# Greasy Patch, Charged Rim: Designing a Nanobody Against a Winged Helix Protein

The target is a winged helix-turn-helix domain-containing protein from the TACK group of archaea, and the binder is a nanobody. The chosen site poses a mixed chemical problem. Its middle is largely hydrophobic, with Ile37, Ala41, Val52, Trp55 and Phe67, while acidic Glu38, Glu59, Glu69 and Asp70 and basic Arg56 sit around it. How does a binder cover grease without leaving charges poorly matched?

Every structure and every verdict here is computed by a model that predicts complexes; nothing was measured at the bench. Residues are numbered sequentially along each chain.

Target sequence: MPRRKTESEKRAERQMTLMQRANLVCDTVRKYGRIRIEKLARVTGLSPYQIVVAWRAVEDDIQDIGFTEDGWFFVLSKYRKQAMEEAEKAEKLKEVEE

Starting nanobody, the first running best: QVQLVESGGGLVQAGGSLRLSCAASGITLFIYDMAWYRQDPGKQRALVARINVEGSTDYDDSVKGRFTISRDNAKNTVHLQMNSLKPEDTAVYYCNARSLLSRRDYWGQGTQVTVSS

Predicted complex (target, then binder):
Amino acid sequence: MPRRKTESEKRAERQMTLMQRANLVCDTVRKYGRIRIEKLARVTGLSPYQIVVAWRAVEDDIQDIGFTEDGWFFVLSKYRKQAMEEAEKAEKLKEVEE
Amino acid sequence: QVQLVESGGGLVQAGGSLRLSCAASGITLFIYDMAWYRQDPGKQRALVARINVEGSTDYDDSVKGRFTISRDNAKNTVHLQMNSLKPEDTAVYYCNARSLLSRRDYWGQGTQVTVSS
């Protein structure tokens, strides 16, 4: 059973550094493979702003994680092929409507 | 792909009200700072109101107390409630979305607001 946190422990958690937040964000994305930014916020306990600032602090150094404008974070090597296959399927469905 | 569509503009008498809406697609407002700008003929776009991802707002002095910006992330919409309208408020109003992740700006096509005396 988890023990109750002291006031000192609560304060330390509130003062998580930018790099600790960046590591948490990246590790969480790698754990899930792909994750919505809304769920990433719930799982990490970080606000949307905290996630973005932390990601931007490391984005130039991170080679294995991508994001989309509509709010996905994902591991590039796991999902590049799947994303291409889904795009091809969507294109074929549009051709049927024509 | 990313599209912002404004609506709710039109002609209104001075002292009246309008509610502008901006519907977004291809983005999640969860990570976007949103704003309304206006443009007068021959001038650059000017900020009217903005609302960040945390819900904090900022207004041009000329509209404080009369205009209210709001966001609904679940519906992917932003609104501008425009009360106590004046002829000086006549302009084309644009919705703006700025991604916190990519820093890209997206703009709608604008909606005309005309306030008659």
């Amino acid at each position: 059973m988890p023990r109750r946190k002291t006031e000192s422990e609560k304060r330390a958690e509130r003062q998580m550094t930018l790099m600790q937040r960046a590591n948490l964000v990246c590790d969480t994305v790698r754990k899930y493979g792909r994750i919505r930014i809304e769920k990433l916020a719930r799982v990490t306990g970080l606000s949307p702003y905290q996630i973005v600032v932390a990601w931007r602090a490391v984005e130039d150094d991170i080679q294995d994680i991508g994001f989309t404008e509509d709010g996905w974070f994902f591991v590039l090597s796991k999902y590049r092929k799947q994303a291409m296959e889904e795009a091809e399927k969507a294109e074929k469905l549009k051709e049927v409507e024509e | 792909q990313v599209q912002l569509v404004e609506s709710g503009g039109g002609l209104v008498q001075a002292g009246g009200s309008l509610r502008l809406s901006c519907a977004a697609s291809g983005i999640t407002l969860f990570i976007y700072d949103m704003a309304w700008y206006r443009q007068d003929p021959g001038k650059q776009r000017a900020l009217v109101a903005r609302i960040n991802v945390e819900g904090s707002t900022d207004y041009d002095d000329s509209v404080k107390g009369r205009f209210t910006i709001s966001r609904d992330n679940a519906k992917n919409t932003v609104h501008l409630q425009m009360n106590s309208l004046k002829p000086e408020d006549t302009a084309v109003y644009y919705c703006n979305a700025r991604s916190l992740l990519s820093r890209r700006d997206y703009w709608g096509q604008g909606t005309q607001v005309t306030v008659s005396s």

## Isoleucine 27 to leucine, with leucine 101 to asparagine

Problem: Estimate whether replacing isoleucine 27 in CDR1 with leucine, and leucine 101 in CDR3 with asparagine, improves, impairs, or maintains binding.

Solution: Likely impairs, by a large predicted margin, so the start remains the running best. There, the binder's Leu101 packs on the target's Val52, Trp55, Phe67 and Phe73, while Ile27 only grazes Glu69 and Asp70. The variant gets no reliable pose. Perhaps polar asparagine suits the greasy patch poorly, but the two replacements cannot be separated.

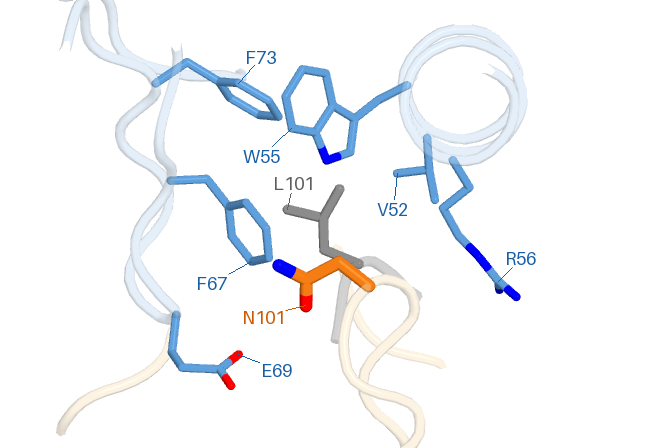
Leucine 101 to asparagine, laid onto the earlier pose, with the old side chain gray, the new one orange and target residues including Val52, Trp55 and Phe67 blue. Only one of the repeated predictions is pictured each time, with dashes for its possible hydrogen bonds; the description keeps to bonds found in a majority of the models.

## Tyrosine 32 to threonine

Problem: Does replacing tyrosine 32 in CDR1 with threonine strengthen or weaken the complex with the target?

Solution: It strengthens it greatly, the model predicts, and the variant becomes the running best. Tyr32 hydrogen-bonds to the target's Glu69; Thr32 makes no steady contact. Nearby, however, the binder's Thr28 gains a backbone-to-backbone hydrogen bond with Glu69 and packs on Gly71, and Val2 reaches Glu69. Possibly the smaller side chain lets CDR1 settle closer.

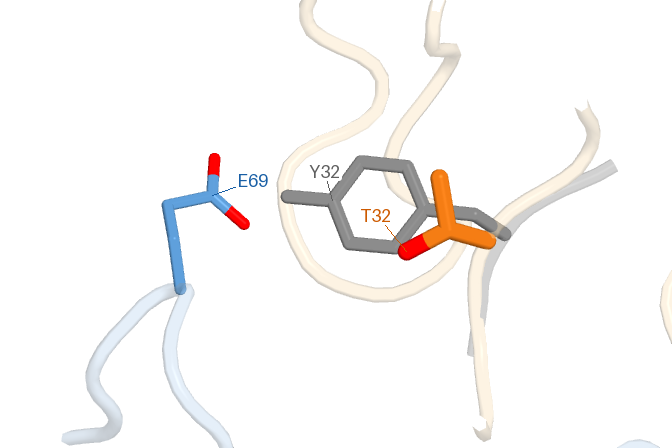
Tyrosine 32 to threonine, beside the target's Glu69.

## Glycine 26 to aspartate, with leucine 101 to tyrosine

Problem: Consider glycine 26 to aspartate in CDR1 together with leucine 101 to tyrosine in CDR3. Does the pair raise, lower, or preserve binding to the target?

Solution: It raises it, by a plain predicted step, and the pair joins the running best. Gly26 gives up a backbone-to-backbone hydrogen bond with the target's Asp70, and Asp26 makes only slight contact there. Leu101 packs on Ile37, Phe67 and Phe73; Tyr101 instead covers Val52, Trp55, Arg56, Glu59, Phe67 and Glu69, and hydrogen-bonds to Glu59. A side chain both aromatic and polar plausibly suits this mixed surface, though the credit belongs to the pair.

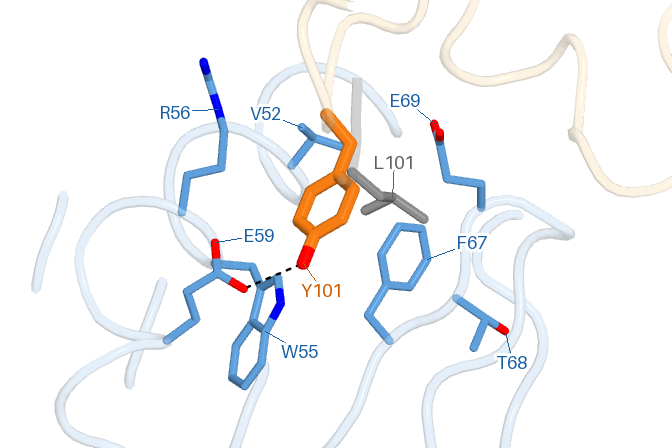
Leucine 101 to tyrosine, among the target's Val52, Trp55, Arg56, Glu59, Phe67 and Glu69.

## Leucine 100 to isoleucine, with tyrosine 101 to valine

Problem: Assume leucine 100 to isoleucine and tyrosine 101 to valine, neighbors in CDR3, were introduced. Is binding to the target predicted to drop?

Solution: Yes, predicted to drop sharply; the running best is unchanged. Ile100 keeps Leu100's packing on the target's Tyr49 and adds Val52. Val101 holds on to Val52 and Phe67, and its backbone hydrogen-bonds to Arg56, but Tyr101's contacts with Trp55, Glu59 and Glu69 vanish. Valine is probably too small and too greasy to replace tyrosine, though the double replacement leaves that unproven.

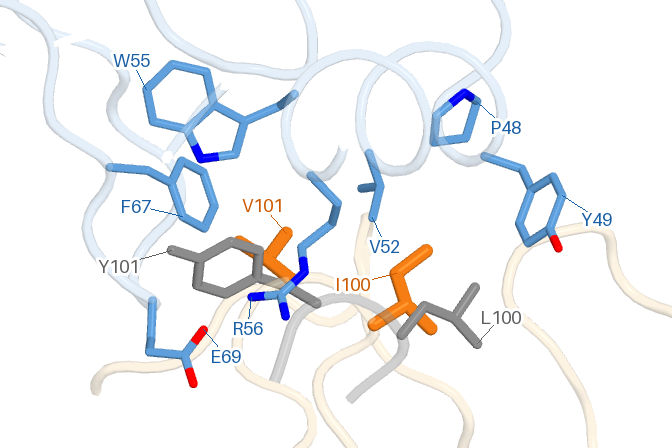
Tyrosine 101 to valine and leucine 100 to isoleucine, near the target's Tyr49, Val52, Trp55 and Phe67.

## Isoleucine 27 to asparagine, with phenylalanine 30 to arginine

Problem: Could you possibly give me your verdict on isoleucine 27 to asparagine plus phenylalanine 30 to arginine, both in CDR1: a help, a hindrance, or neither for binding the target?

Solution: A hindrance, and a large one by prediction, so the running best stays. In it, Phe30 packs on the target's Glu38 and Pro48, and Ile27 makes only marginal contact with Glu69 and Asp70. With both replaced, the model commits to no dependable arrangement. Arginine might have been expected to welcome Glu38; the contacts do not explain why the pair fares so poorly.

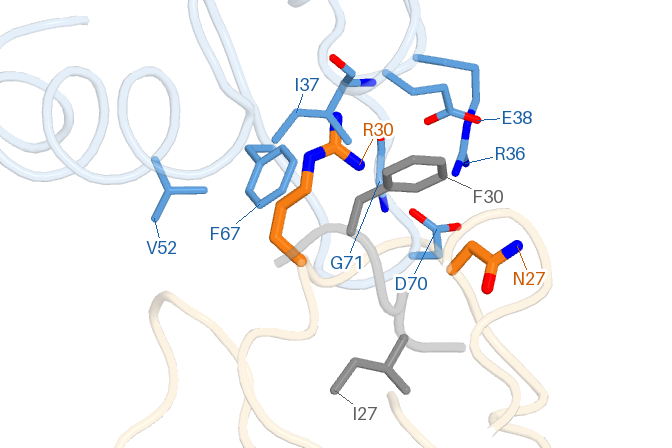
Phenylalanine 30 to arginine and isoleucine 27 to asparagine, laid onto the earlier pose near the target's Ile37, Glu38 and Asp70.

## Tyrosine 101 to asparagine

Problem: Estimate whether tyrosine 101 to asparagine, on its own, improves, impairs, or maintains binding.

Solution: Likely impairs, by a plain predicted margin, leaving the running best in place. Tyr101 spans six target residues and hydrogen-bonds to Glu59; Asn101 packs only on Phe67. The backbone of the binder's Leu100 gains a hydrogen bond to Arg56, evidently not enough to compensate. Asparagine is polar but small and not aromatic, which may be why it cannot cover the patch.

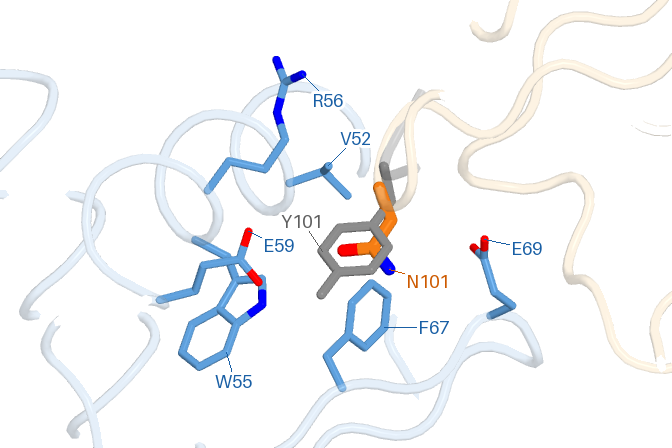
Tyrosine 101 to asparagine, near the target's Val52, Trp55, Glu59 and Phe67.

## Tyrosine 101 to isoleucine, with serine 102 to leucine

Problem: Do tyrosine 101 to isoleucine and serine 102 to leucine, in CDR3, strengthen or weaken the complex with the target?

Solution: They weaken it greatly, in the model's prediction, and the running best holds. Ile101 packs on the target's Trp55, Phe67 and Phe73 but loses Tyr101's hydrogen bond to Glu59. Leu102 packs on Phe67 and Glu69, where Ser102 hydrogen-bonds to Glu69. Even a new salt bridge from the binder's Arg103 to Glu59 does not rescue the variant. Two greasy side chains may serve the acidic rim badly, but neither is tested alone here.

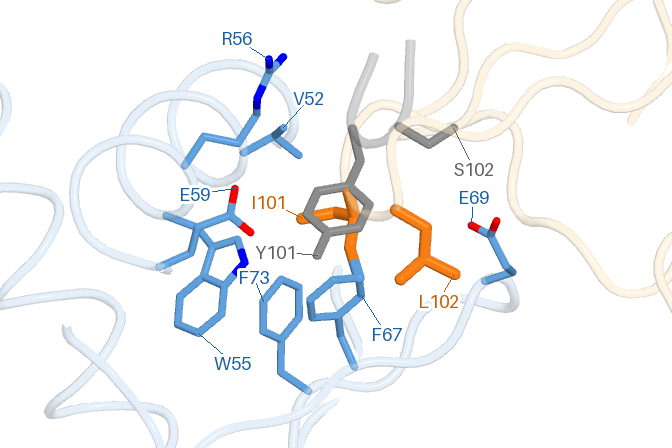
Tyrosine 101 to isoleucine and serine 102 to leucine, near the target's Trp55, Glu59, Phe67 and Glu69.

## Threonine 28 to isoleucine

Problem: Consider threonine 28 to isoleucine in CDR1. Does it raise, lower, or preserve binding to the target?

Solution: It lowers it, with a large predicted loss, and the running best survives. Thr28 packs on the target's Asp70 and Gly71 and shares a backbone-to-backbone hydrogen bond with Glu69. With Ile28, no pose can be trusted. A purely greasy side chain is probably a poor neighbor for acidic Asp70.

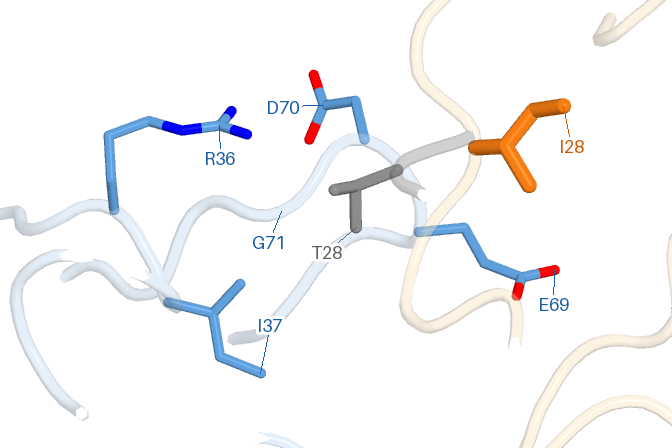
Threonine 28 to isoleucine, laid onto the earlier pose near the target's Glu69, Asp70 and Gly71.

## Serine 99 to glycine, with tyrosine 101 to histidine

Problem: Assume serine 99 to glycine and tyrosine 101 to histidine, both in CDR3, were introduced. Is binding to the target predicted to drop?

Solution: No, it's predicted to rise plainly, and the variant becomes the running best. Ser99 loses its hydrogen bond to the target's Glu69, as do the binder's Ser102 and Tyr106. His101 gives up Trp55 but hydrogen-bonds to both Glu59 and Glu69, and its backbone bonds to Arg56. Histidine, aromatic and polar, plausibly suits grease bordered by acids, but the gain belongs to both replacements.

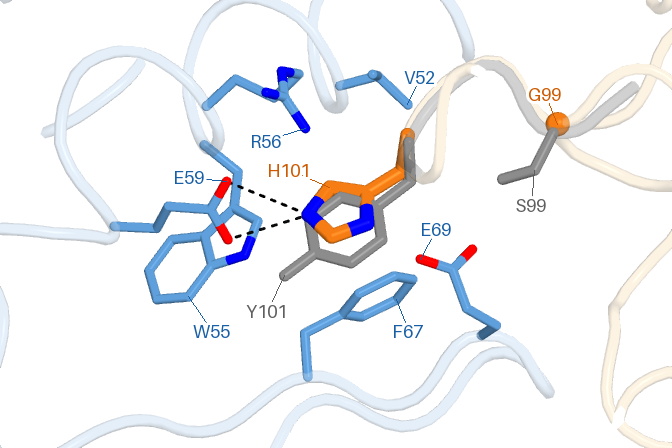
Tyrosine 101 to histidine and serine 99 to glycine, near the target's Val52, Arg56, Glu59, Phe67 and Glu69.

## Isoleucine 27 to alanine, with histidine 101 to asparagine

Problem: Could you possibly give me your verdict on isoleucine 27 to alanine with histidine 101 to asparagine: a help, a hindrance, or neither for binding the target?

Solution: A hindrance, predicted to be large; the running best stays put. His101's packing on the target's Val52, Arg56, Phe67 and Glu69, and its bonds to both acids, have no confident counterpart in the variant. Losing an aromatic ring at 101 is a likely contributor, while the share due to Ala27 is unknown.

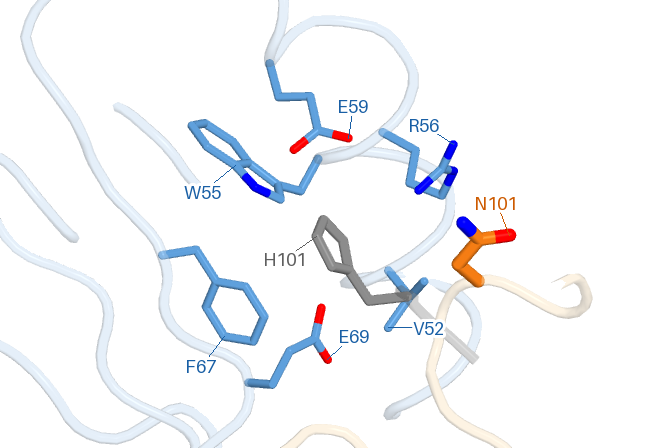
Histidine 101 to asparagine, laid onto the earlier pose near the target's Val52, Glu59, Phe67 and Glu69.

## Phenylalanine 30 to serine, with valine 53 to isoleucine

Problem: Estimate whether phenylalanine 30 to serine in CDR1, with valine 53 to isoleucine in CDR2, improves, impairs, or maintains binding.

Solution: Likely impairs, plainly rather than drastically by prediction, so the running best is kept. Phe30 packs on the target's Ile37, Glu38, Ala41 and Pro48; Ser30 touches only Glu38, adding a hydrogen bond. Ile53 still packs on Tyr49, as Val53 does. Serine is probably too small to cover the greasy residues, though the pair is judged together.

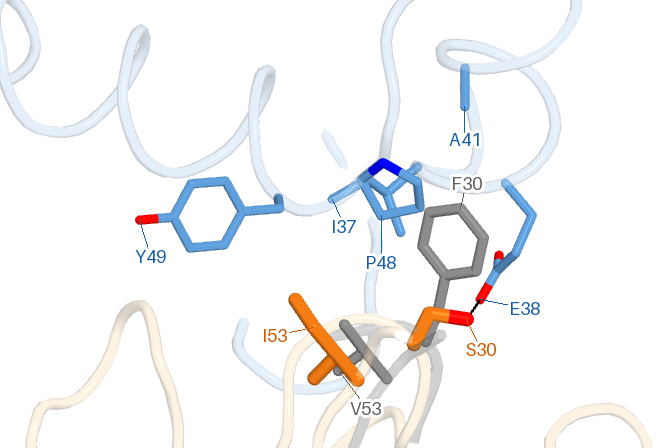
Phenylalanine 30 to serine and valine 53 to isoleucine, near the target's Ile37, Glu38, Ala41, Pro48 and Tyr49.

## Leucine 100 to tyrosine

Problem: Does leucine 100 to tyrosine in CDR3 strengthen or weaken the complex with the target?

Solution: It weakens it greatly, according to the prediction, and the running best remains. Leu100 packs on the target's Tyr49 and Val52. Tyr100 yields no pose worth reading. The space may simply be too tight for the bulkier ring.

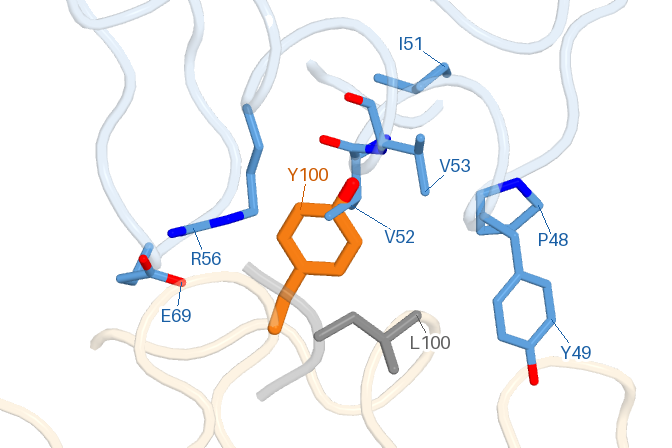
Leucine 100 to tyrosine, laid onto the earlier pose near the target's Tyr49, Val52 and Arg56.

## Histidine 101 to methionine

Problem: Consider histidine 101 to methionine. Does it raise, lower, or preserve binding to the target?

Solution: It lowers it, by a plain predicted margin, and the running best is retained. Met101 packs on the target's Val52, Trp55, Phe67 and Phe73, a thoroughly greasy set, but forfeits His101's hydrogen bonds to Glu59 and Glu69. The binder's Ser102 and Tyr106 bond to Glu69 instead. Methionine cannot offer the acids the polar partner histidine does, which may account for the loss.

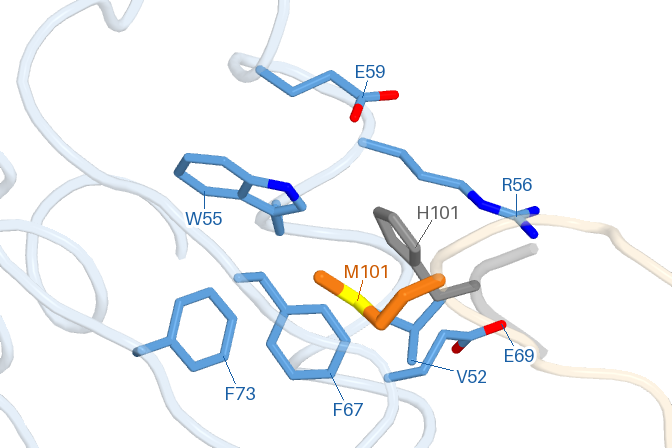
Histidine 101 to methionine, near the target's Val52, Trp55, Glu59, Phe67 and Glu69.

## Isoleucine 27 to glutamate, with serine 102 to asparagine

Problem: Assume isoleucine 27 to glutamate and serine 102 to asparagine were introduced. Is binding to the target predicted to drop?

Solution: Yes, predicted to drop a long way; the running best does not change. Ile27 lies at the fringe of the target's Glu69 and Asp70, and Ser102 contacts Glu69 only lightly. The variant's placement is too uncertain to interpret. A negative charge at 27 would probably be repelled by those acids, but Asn102 may matter too.

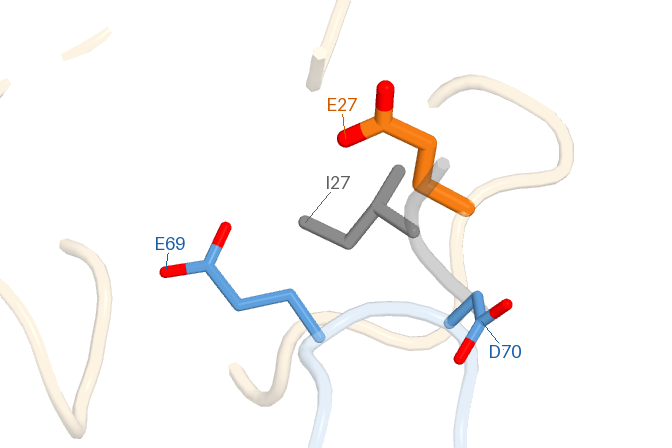
Isoleucine 27 to glutamate, near the target's Glu69 and Asp70.

## Isoleucine 27 to methionine, with threonine 28 to valine

Problem: Could you possibly give me your verdict on isoleucine 27 to methionine and threonine 28 to valine: a help, a hindrance, or neither for binding the target?

Solution: A hindrance, again a large one in prediction, and the running best carries on. Thr28 now hydrogen-bonds to the target's Glu38 as well as pairing backbones with Glu69 and packing on Asp70 and Gly71. The variant offers no firm pose. Valine resembles threonine in size but lacks its hydroxyl, so lost polarity is a reasonable suspect, with Met27 a possible accomplice.

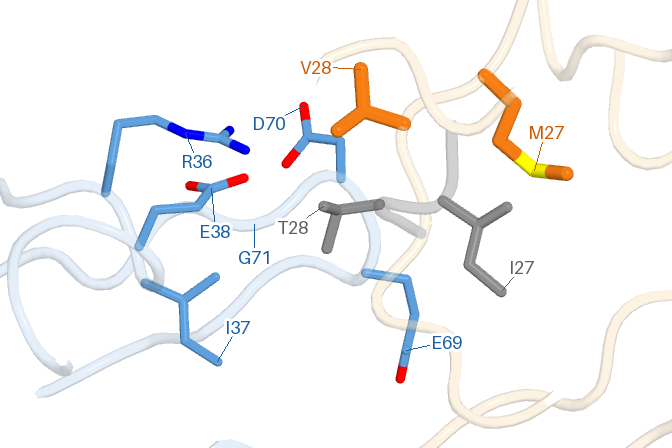
Threonine 28 to valine and isoleucine 27 to methionine, laid onto the earlier pose near the target's Glu38, Glu69, Asp70 and Gly71.

## Arginine 103 to serine

Problem: Estimate whether arginine 103 to serine in CDR3 improves, impairs, or maintains binding.

Solution: Likely impairs, with a large predicted loss, so the running best stands. This one is puzzling: Arg103 packs on the target's Arg56, a like charge, and removing it might seem a relief. Yet Ser103 leaves the model without a convincing pose. Serine is much shorter, so lost packing may matter, but the contacts do not settle it.

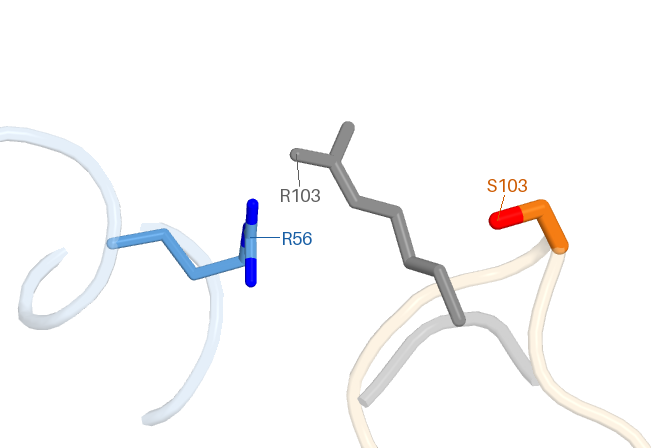
Arginine 103 to serine, laid onto the earlier pose near the target's Arg56.

## Valine 53 to glutamate

Problem: Does valine 53 to glutamate in CDR2 strengthen or weaken the complex with the target?

Solution: It weakens it greatly, the model predicts, and the running best is untouched. Val53 packs on the target's Tyr49; Glu53 comes with no trustworthy placement. A charged side chain is probably a poor exchange for a greasy one against that ring.

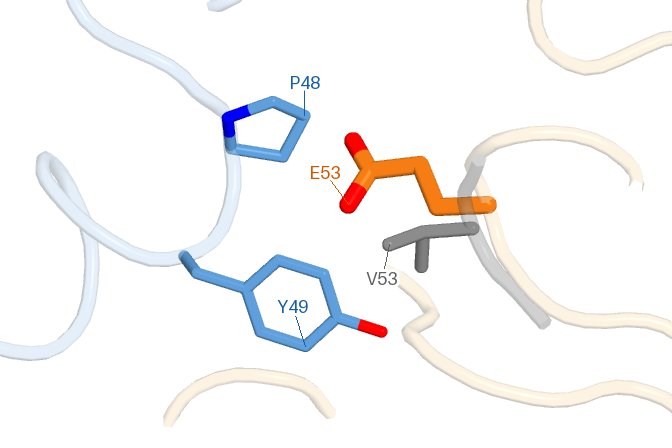
Valine 53 to glutamate, laid onto the earlier pose near the target's Pro48 and Tyr49.

## Aspartate 26 to glycine, with leucine 100 to glutamine

Problem: Consider aspartate 26 to glycine, with leucine 100 to glutamine. Does the pair raise, lower, or preserve binding to the target?

Solution: It lowers it, by a large predicted margin, and the running best persists. Asp26 has only fleeting contact with the target's Glu69 and Asp70, whereas Leu100 packs on Tyr49 and Val52. No confident pose emerges for the variant. Polar glutamine likely suits that greasy contact less well, but the return to Gly26 may also contribute.

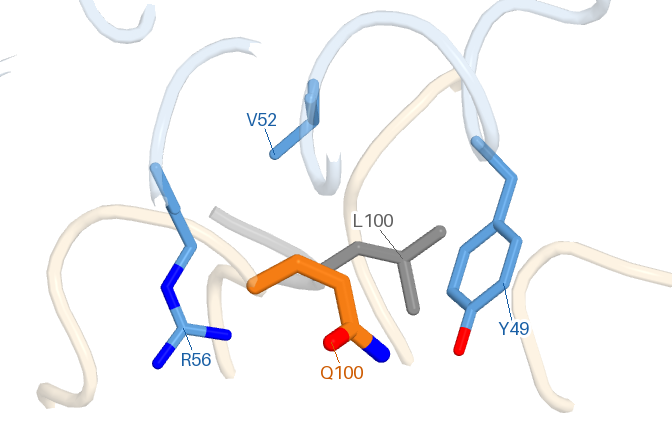
Leucine 100 to glutamine, near the target's Tyr49, Val52 and Arg56.

## Isoleucine 31 to aspartate, with asparagine 52 to glycine

Problem: Assume isoleucine 31 to aspartate in CDR1 and asparagine 52 to glycine in CDR2 were introduced. Is binding to the target predicted to drop?

Solution: Yes, predicted to drop heavily, and the running best keeps its place. Ile31 packs on the target's Ile37, Pro48, Val52 and Phe67, while Asn52 is only loosely near Tyr49. The variant's pose cannot be relied on. A charge placed amid that greasy cluster is the likelier culprit, though Gly52 is not cleared.

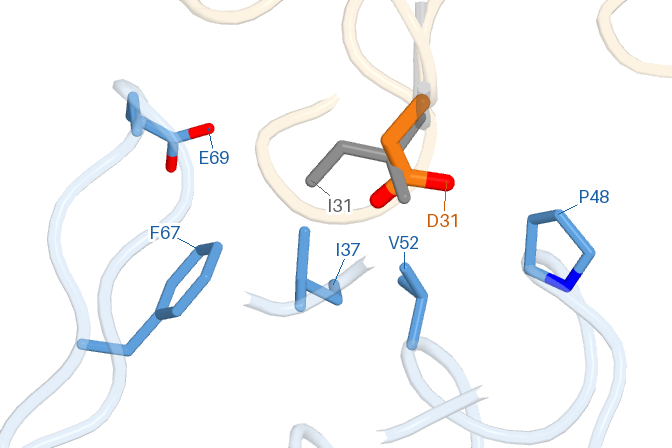
Isoleucine 31 to aspartate, laid onto the earlier pose near the target's Ile37, Pro48, Val52 and Phe67.

## The design that remains

The overall best is the variant that brought in Gly99 and His101, on top of Asp26 and Thr32. It is predicted to bind far better than the start, with a confidently modelled interface. Whether it binds in reality is unknown.

Final nanobody: QVQLVESGGGLVQAGGSLRLSCAASDITLFITDMAWYRQDPGKQRALVARINVEGSTDYDDSVKGRFTISRDNAKNTVHLQMNSLKPEDTAVYYCNARGLHSRRDYWGQGTQVTVSS

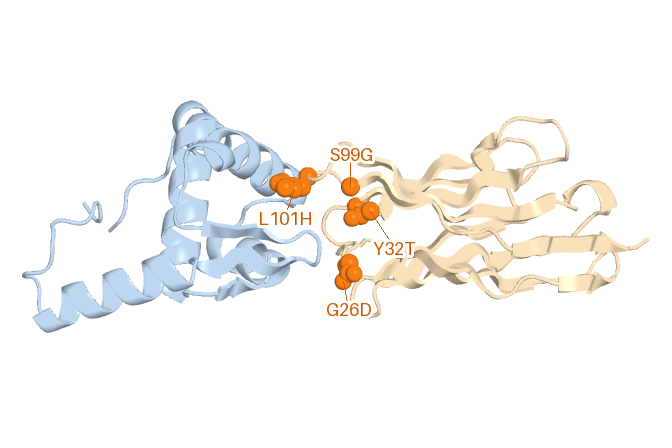
The whole final complex, target pale blue and binder pale orange, with side chains that differ from the start as orange spheres.

## What this target wants from a binder

The predictions favor a greasy core with polar contacts at its edge. Phe30 and Ile31 cover the target's Ile37 and Pro48, and Leu100 and Val53 pack around Tyr49. Keep these hydrophobic: glutamate at 53 and the bulkier tyrosine at 100 are each predicted to hurt badly alone, while the polar or charged replacements at 30, 31 and 100 were tested only in pairs.

Position 101 favors a side chain that is both aromatic and polar. Tyrosine and then histidine arrived with predicted gains, each alongside another replacement. Asparagine in place of tyrosine and methionine in place of histidine are predicted to lose ground on their own, so neither polarity nor grease alone seems sufficient.

At the acidic edge, the predictions favor threonine at 28, since isoleucine alone costs a great deal. They also favor the small threonine at 32 over tyrosine, despite the hydrogen bond given up. Arg103 is best kept, even though its benefit beside Arg56 is not well explained. Position 27 deserves caution: every replacement there accompanied a large predicted loss, but always with a partner, so its own role remains open.